# Shaping a minibinder against outer membrane lipoprotein e (P4)

The surface this binder covers is made largely of loops, with parts of several helices alongside. It mixes exposed aromatic rings, acidic and basic side chains, and a flexible run of glycines and serines. It belongs to outer membrane lipoprotein e (P4) from Pseudomonadota, and the binder is a helical protein of 74 residues.

Target sequence: MQRLTRGIALLALGCLISGCAPRQPPAATASTAQAQLTSQTVMAVNWMQQSGEISALAYQAFNSAQTSFLQAKARPWMKKAVVVDLDETMIDNSAYAGWQIKHAQPFSEKTWSQWTQAREAKAMPGAVAFSQFVAQHGGRMFYVSNRAQADFAATVDNLKALGFADVTPQSLLLKPTGGSSDKTARFHEVEQQGYDIVVYVGDNLNDFSGEPYHRLNSKRRDFVNRHQGDFGRKYIVLPNPSYGDWEGGLSKDYWPASDEQKLKIRAERIDAWDGK

Starting binder: FLEELFKRMGSPQSPDQLNAQQDIRSLADKIQEKKEEGGTSENKKLILKYQRELFDLIFGKDEPEEAFQEFLKM

In silico complex, binder last:
């Protein structure tokens, strides 16, 4: 305890205690590290909610996924499956991010569950039609998500109301209670049901493989480069600039960092032209 | 150690941050469970495996082996 605490505690504690100002400006701006972290997502959330480009990219993703699904042949004795992530892949949770921004609220398990229990996520453009296409052409959809088991019924209701195919207890694989957010065990569960996963769709490299899982961004980019030919084919990626495992990839210290240290890491990791 | 870490960690800002914190807690719980079951050869192997995974989550996979050995001294 004491020896390890020196590394982590010094980084987190030093940031939290030093630099405290005796007086803060009026509340119109983010005066706390937590509110600042949330406010830094505004442009990303605007882009995800409002841009035509996210719709075009979503259609490109699902058009590519459809082509790859049709061209793929399953291994002998196996049926074709498509594995997809939910959040920011098949369904849009940007209204929760908007609530965080407007109310200066952190993410929390409680409020995230309240949002999922509301059953208000909308489908990404092309997502429902893609799921139905797979089911109609001899494939099976599997939804592999790190949503909690407690949100299973709400997630089923939301997906069915939107018209997603193959929403069942066998095909909707949420994060096991007390289990890992690494999806590879659940990919194996799909294969153990007799399916060959011929296409993956996601917004996080971890949706495709355990190799980039919780790695620095340089290692995550190395994974992408080694699999260059798979992207747009076996691996179909949608953008998510508002959050993801790429945040932890900014620094080995990011996940255990305090809110103030996270702000410092975000700023320090910007590669900047010197203006000349 | 782990309770102090959780107290110092910032609030999650995203589902991915929440999942990372939950993964740390889940591994910590597994280590404690196996320690309470006793020091069989199999339990010692599992504890070391979980300790490696926990270290990798907190500090990253690119740390030198010496850092991991310091971590084991908890």
């Amino acid at each position: 305890m004491q020896r390890l605490t020196r590394g982590i505690a010094l980084l987190a504690l030093g940031c939290l205690i030093s630099g405290c100002a005796p007086r803060q400006p009026p509340a119109a701006t983010a005066s706390t590290a937590q509110a600042q972290l949330t406010s830094q997502t505004v442009m990303a959330v605007n882009w995800m909610q409002q841009s035509g480009e996210i719709s075009a990219l979503a259609y490109q993703a699902f058009n590519s996924a459809q082509t790859s699904f049709l061209q793929a042949k399953a291994r002998p004795w196996m049926k074709k499956a498509v594995v997809v992530d939910l959040d920011e892949t098949m369904i849009d949770n940007s209204a929760y991010a908007g609530w965080q921004i407007k109310h200066a609220q952190p993410f929390s398990e409680k409020t995230w569950s309240q949002w999922t229990q509301a059953r208000e996520a909308k489908a990404m453009p092309g997502a429902v039609a893609f799921s139905q296409f797979v089911a109609q052409h001899g494939g099976r959809m599997f939804y592999v998500s790190n949503r909690a088991q407690a949100d299973f019924a709400a997630t089923v209701d939301n997906l069915k109301a939107l018209g997603f195919a193959d929403v069942t207890p066998q095909s909707l694989l949420l994060k096991p209670t007390g289990g890992s957010s690494d999806k590879t065990a659940r990919f194996h569960e799909v294969e153990q049901q007799g399916y060959d996963i011929v296409v993956y769709v996601g917004d996080n490299l971890n949706d495709f493989s355990g190799e980039p899982y919780h790695r620095l961004n340089s290692k995550r980019r190395d994974f992408v480069n080694r699999h260059q030919g798979d992207f747009g084919r076996k691996y179909i990626v949608l953008p998510n600039p508002s959050y993801g495992d790429w945040e932890g990839g900014l620094s080995k210290d990011y996940w255990p960092a305090s809110d103030e240290q996270k702000l410092k890491i975000r700023a320090e990791r910007i590669d900047a032209w010197d203006g000349k | 150690f782990l309770e102090e870490l959780f107290k110092r960690m910032g609030s999650p800002q995203s589902p991915d941050q929440l999942n990372a914190q939950q993964d740390i807690r889940s591994l910590a719980d597994k280590i404690q469970e196996k320690k309470e079951e006793g020091g069989t050869s199999e339990n010692k192997k599992l504890i070391l495996k979980y300790q490696r995974e926990l270290f990798d989550l907190i500090f990253g996979k690119d740390e030198p082996e010496e850092a991991f050995q310091e971590f084991l001294k908890m």

All structures and binding changes here are computed, and none has been checked by experiment. Every substitution is in the binder, and each mutant is compared with the parent, the best design up to that point.

## K61Q

Binder Lys61, in a loop, lies against the target's Arg215. What happens when glutamine removes its positive charge?

Predicted binding is about the same, so the parent stays. Gln61 hydrogen-bonds to Arg215, but binder Asp62 loses its salt bridge to that arginine, and the two changes may cancel.

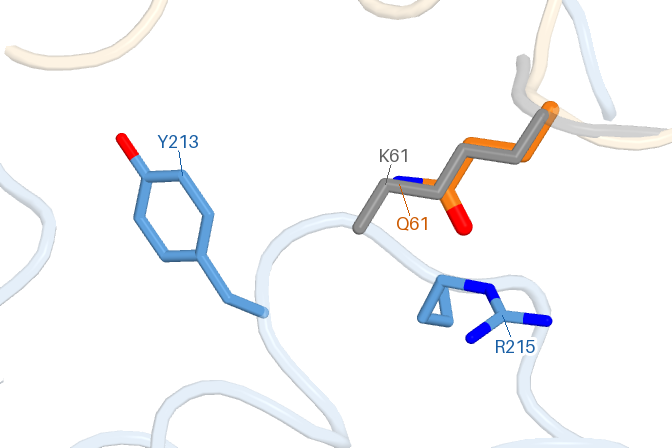
K61Q beside target Tyr213 and Arg215, with the old side chain in gray, the new one in orange and target residues in blue. Each close-up shows one of several predicted models, with close polar atoms joined by dashes; some don't hold up in repeat predictions, and the text doesn't count them.

## F1A

Phe1, at the binder's N-terminus, has no lasting contact with the target. Does trimming it to alanine matter?

The substitution is expected to make little difference and is not kept. Ala1 makes no lasting contact either, so this position probably contributes little.

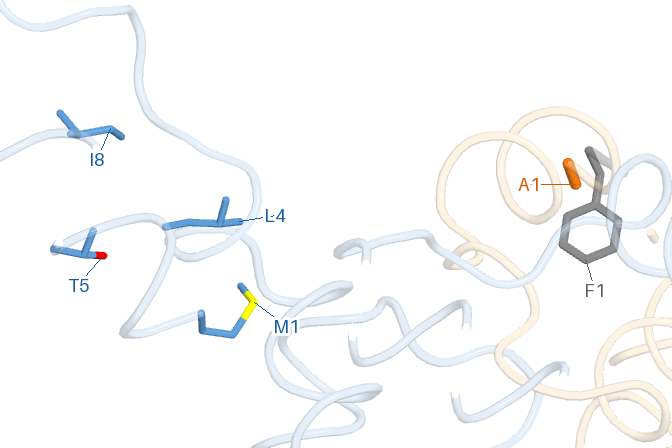
F1A with target Met1, Leu4, Thr5 and Ile8.

## P12E and L18Q

Binder Pro12, in a loop, rests on the target's Phe107, while Leu18, in helix 2, touches Phe107 and Glu109. How do two polar replacements fare?

The mutant is predicted to bind about as well as the parent, which is retained. Both new residues keep the old partners, and Glu12 adds a backbone hydrogen bond with Phe107. Their methylene groups may preserve enough nonpolar contact with the ring.

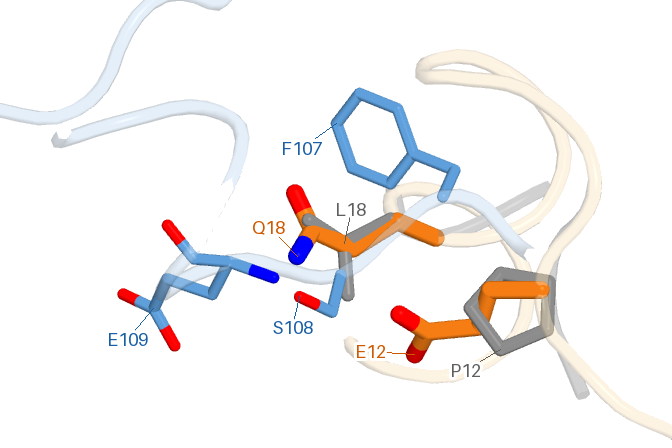
P12E and L18Q with target Phe107, Ser108 and Glu109.

## P12N and D23S

Binder Pro12 touches the target's Phe107. Asp23, in helix 2, forms a salt bridge with target Lys175, contacts Ser180 and hydrogen-bonds to Ser181 and Tyr213. What do asparagine and serine do in their places?

The pair is expected to hurt and is dropped. The mutant cannot be placed reliably on the target, so its contacts are unknown. Losing Asp23's charge and hydrogen bonds is a plausible cause, although Asn12 may share the blame.

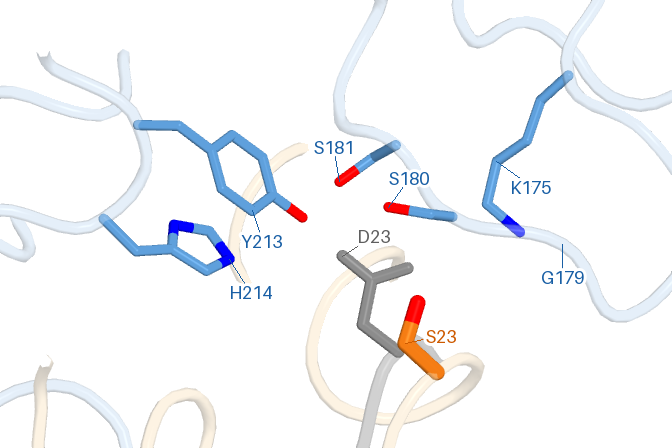
D23S with target Lys175, Gly179, Ser180, Ser181, Tyr213 and His214.

## A20W

Binder Ala20, in helix 2, touches the target's Trp255. What follows when its methyl group becomes an indole?

Predicted binding is much stronger, and this mutant becomes the parent. Trp20 lies against target His214 and Pro256 as well as Trp255. A broad ring probably covers surface that alanine leaves open, outweighing the hydrogen bonds lost by binder Ser11 and Asn19.

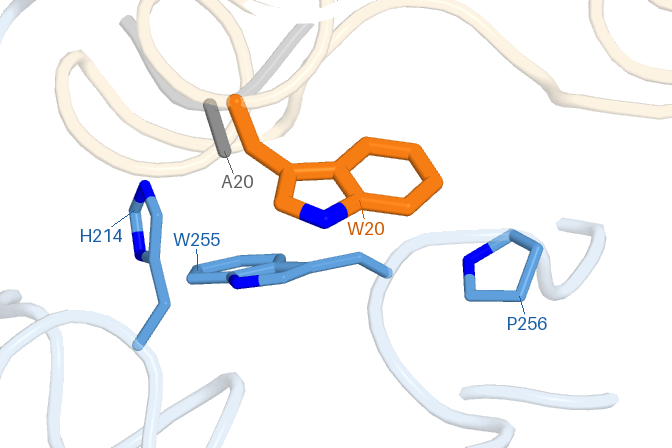
A20W with target His214, Trp255 and Pro256.

## F59I

Binder Phe59, in helix 3, sits against Gly7 near the target's N-terminus. How does isoleucine compare?

No real change in binding is predicted, and Phe59 stays. Ile59 only grazes target Lys252, which suggests that the contact with Gly7 is worth little.

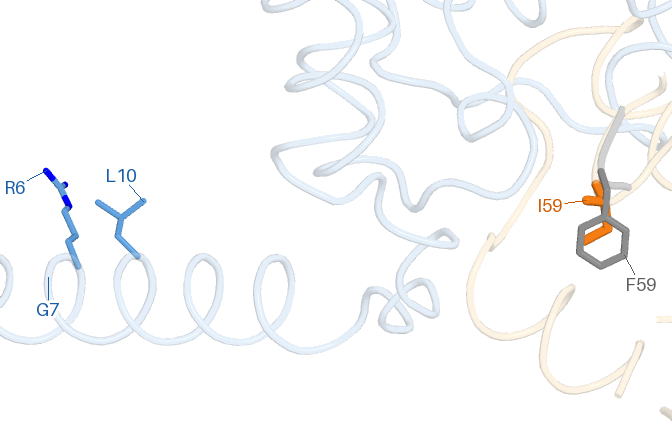
F59I with target Arg6, Gly7 and Leu10.

## S11T

In the parent, the binder's loop residue Ser11 brushes target Gln34, Pro106, Phe107 and Asp259. What does threonine's extra methyl group do?

It leaves predicted binding essentially unchanged and is not adopted. Thr11 hydrogen-bonds to Gln34, but such a bond may offer little more than the water it displaces.

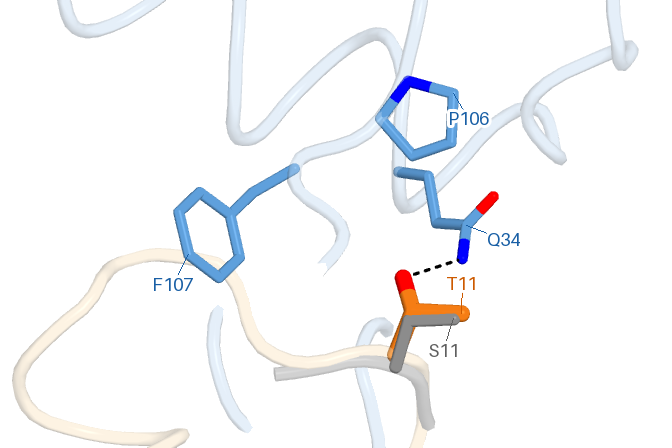
S11T with target Gln34, Pro106 and Phe107.

## D16M and L18Y

Binder Asp16, in helix 2, hydrogen-bonds to target Asn204 and the backbone of Gly244 and Asp245. It also touches Trp255 and lies near the negative charges of Asp245 and Glu247. Binder Leu18 contacts target Phe107 and Glu109. What comes of methionine and tyrosine here?

This mutant is expected to be a stronger binder and takes over as parent. Met16 gives up the hydrogen bonds but fits against Gly244, Asp245 and Trp255 without charge repulsion. Tyr18 keeps both of leucine's partners and adds a hydrogen bond to Glu109. Either could help, and this mutant alone cannot separate them.

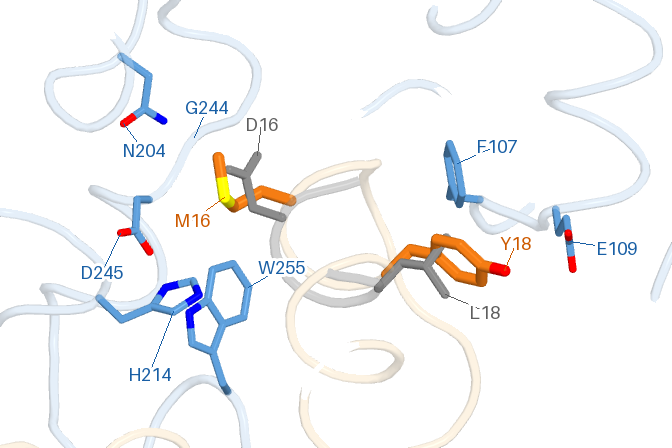
D16M and L18Y with target Phe107, Glu109, Asn204, His214, Gly244, Asp245 and Trp255.

## S26N

Binder Ser26, farther along helix 2, touches the target's Gly178. Does asparagine's longer reach change anything?

The effect on predicted binding is negligible, so the parent stands. Asn26 adds a hydrogen bond to the backbone of target Gly179, and binder Asn19 regains one to target Lys175. A bond to a flexible, glycine-rich loop may be worth little.

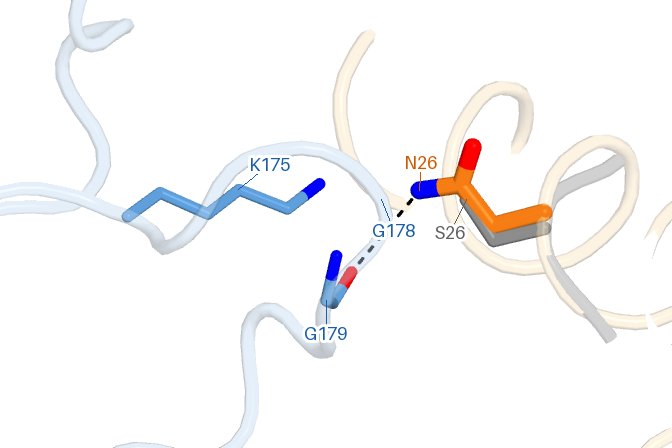
S26N with target Lys175, Gly178 and Gly179.

## S11H

Binder Ser11 now rests against the target's Pro106. How does histidine behave here?

The mutant is expected to bind much like the parent and is set aside. His11 touches target Gln34 and Pro106 and hydrogen-bonds to Asp259. As with threonine, the added contacts bring no clear benefit, perhaps because the position remains exposed to water.

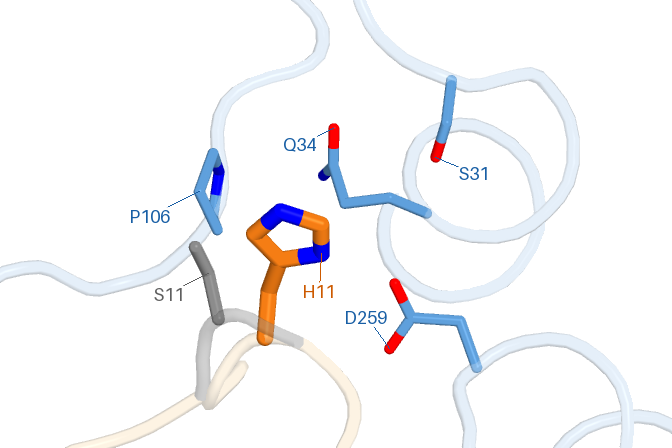
S11H with target Ser31, Gln34, Pro106 and Asp259.

## W20Y

Binder Trp20 contacts the target's His214, Trp255 and Pro256. What is the effect of a smaller aromatic side chain?

Tyrosine is predicted to boost binding, giving a new parent. Tyr20 keeps His214 and Trp255 but lets go of Pro256, while binder Asn19 recovers its hydrogen bond to target Lys175. That bond also returns with S26N to no clear effect, so it is unlikely to be the whole explanation. The smaller ring may simply fit more comfortably.

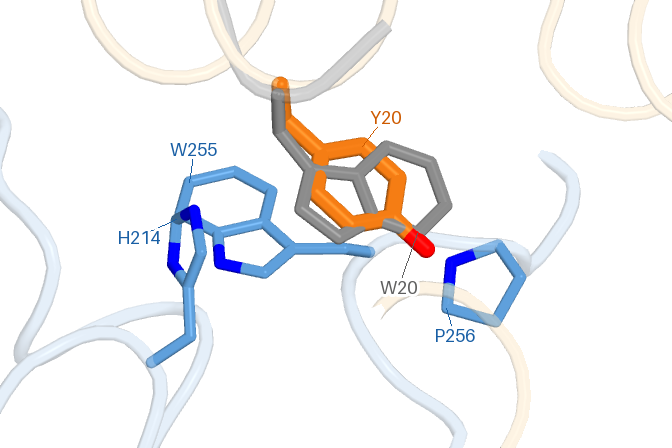
W20Y with target His214, Trp255 and Pro256.

## R8N and Y20W

Binder Arg8, in helix 1, hydrogen-bonds to the backbone of target Pro256 and touches Ser258. Tyr20 lies against target His214 and Trp255. What if asparagine goes in at 8 and tryptophan returns at 20?

The mutant is predicted to bind worse, and neither substitution is kept. Asn8 hardly reaches Ser258. Trp20 regains Pro256, but the bond from binder Asn19 to target Lys175 disappears. The previous comparison already favors tyrosine at 20, so the cost of losing Arg8 is uncertain.

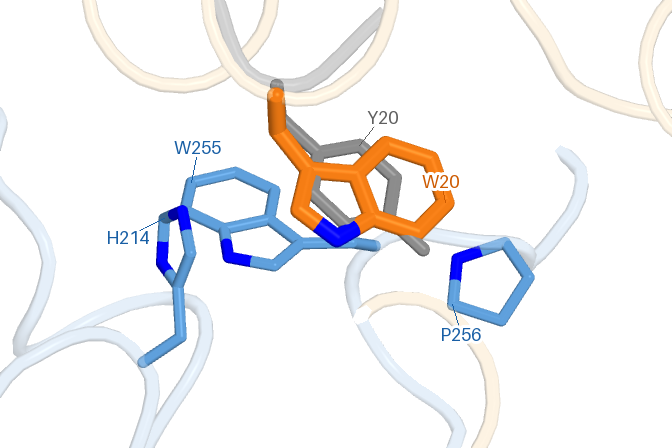
Y20W with target His214, Trp255 and Pro256.

## S14P

Binder Ser14, in the loop just before helix 2, touches the target's Tyr243. How does proline suit this spot?

Predicted binding is much weaker, and Ser14 remains. Pro14 touches more of the target, reaching Glu247 and Trp255 as well as Tyr243. However, binder Gln13 loses its backbone hydrogen bond to target Gln100, and Asn19 loses its bond to target Lys175. A second rigid residue beside binder Pro15 probably distorts the approach to the helix.

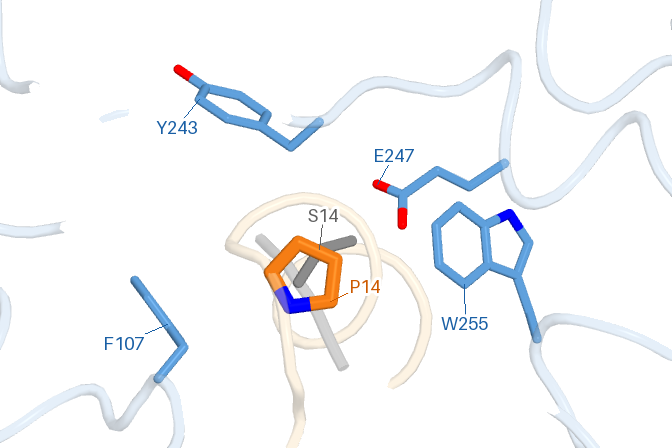
S14P with target Phe107, Tyr243, Glu247 and Trp255.

## Q13M and Y18V

The binder's loop residue Gln13 touches target Leu37 and bonds through its backbone to Gln100. Tyr18 lies against target Phe107 and hydrogen-bonds to Glu109. What do two nonpolar replacements bring?

Together they are predicted to diminish binding sharply, so the parent is unchanged. Met13 keeps its predecessor's contacts and adds target Gln34, Thr38 and Pro106. Val18 keeps its neighbors but loses the hydrogen bond. Elsewhere, binder Pro12 slips off Phe107 and Tyr20 off target His214. Valine is short and a poor helix former, which may explain the result, but the two effects are not separated.

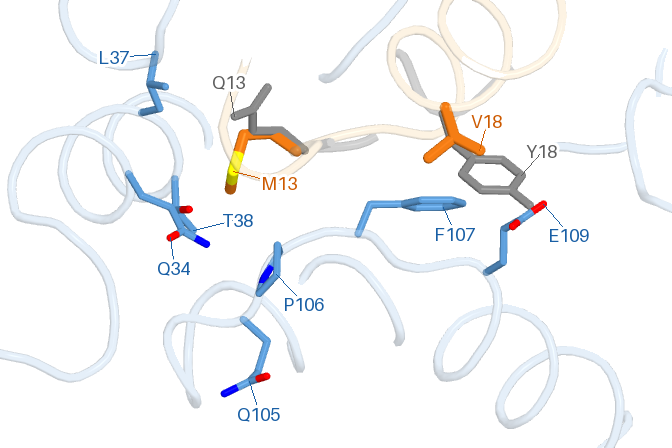
Q13M and Y18V with target Gln34, Leu37, Thr38, Gln105, Pro106, Phe107 and Glu109.

## M16D

Binder Met16 fits against the target's Gly244, Asp245 and Trp255. What happens when the original aspartate returns on its own?

The reversal is expected to hurt, so Met16 stays. Asp16 restores hydrogen bonds to target Asn204 and the Asp245 backbone, while binder Asn19 loses its bond to target Lys175. These restored bonds probably do not repay the cost of placing a carboxylate against an acidic, partly nonpolar patch. The result gives methionine at least some credit for the predicted gain from D16M and L18Y.

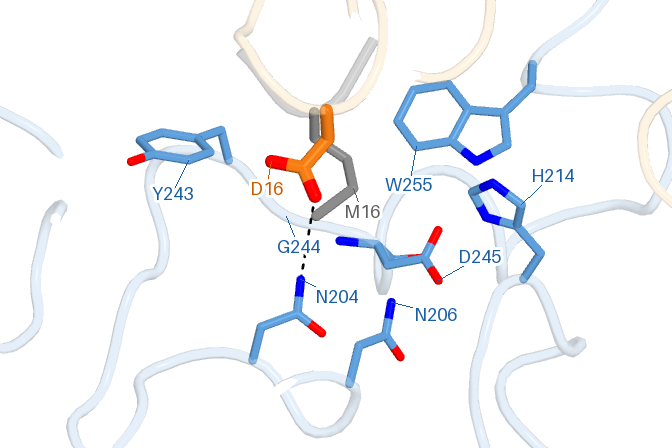
M16D with target Asn204, Asn206, His214, Tyr243, Gly244, Asp245 and Trp255.

## The best design

The best design carries D16M, L18Y and A20Y, all in helix 2. Its interface is modelled with confidence, and it is expected to be a much stronger binder than the starting design.

Final binder: FLEELFKRMGSPQSPMQYNYQQDIRSLADKIQEKKEEGGTSENKKLILKYQRELFDLIFGKDEPEEAFQEFLKM

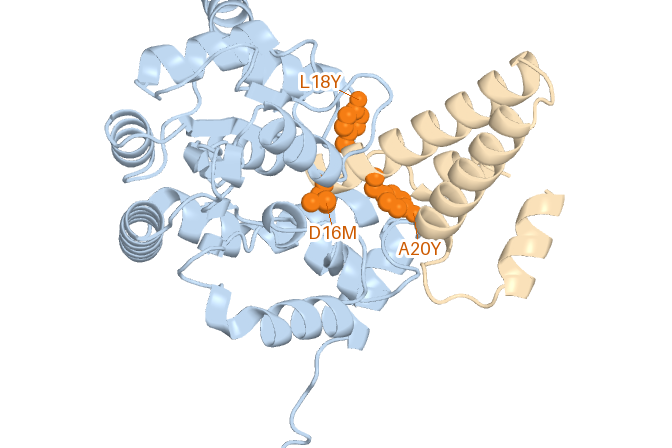
The whole final complex, with the target in pale blue, the binder in pale orange and the side chains that differ from the start as orange spheres.

## What this target wants

The predictions favor an interface carried by the binder's helix 2 and the loop leading into it. Position 20 does best with an aromatic ring against target His214 and Trp255, with tyrosine ahead of tryptophan and alanine well behind. At 16, uncharged methionine is preferred to aspartate beside target Gly244, Asp245 and Trp255.

Tyrosine at 18 meets target Phe107 and Glu109, and aspartate at 23 ties together target Lys175, Ser181 and Tyr213. Both seem worth keeping, although neither is tested alone.

The predictions argue against proline at 14 and against the pairs Q13M with Y18V and P12N with D23S. The substitutions tried at 1, 11, 26, 59 and 61 change little. On this surface, a good fit around the target's Trp255 appears to matter more than extra hydrogen bonds at the edges.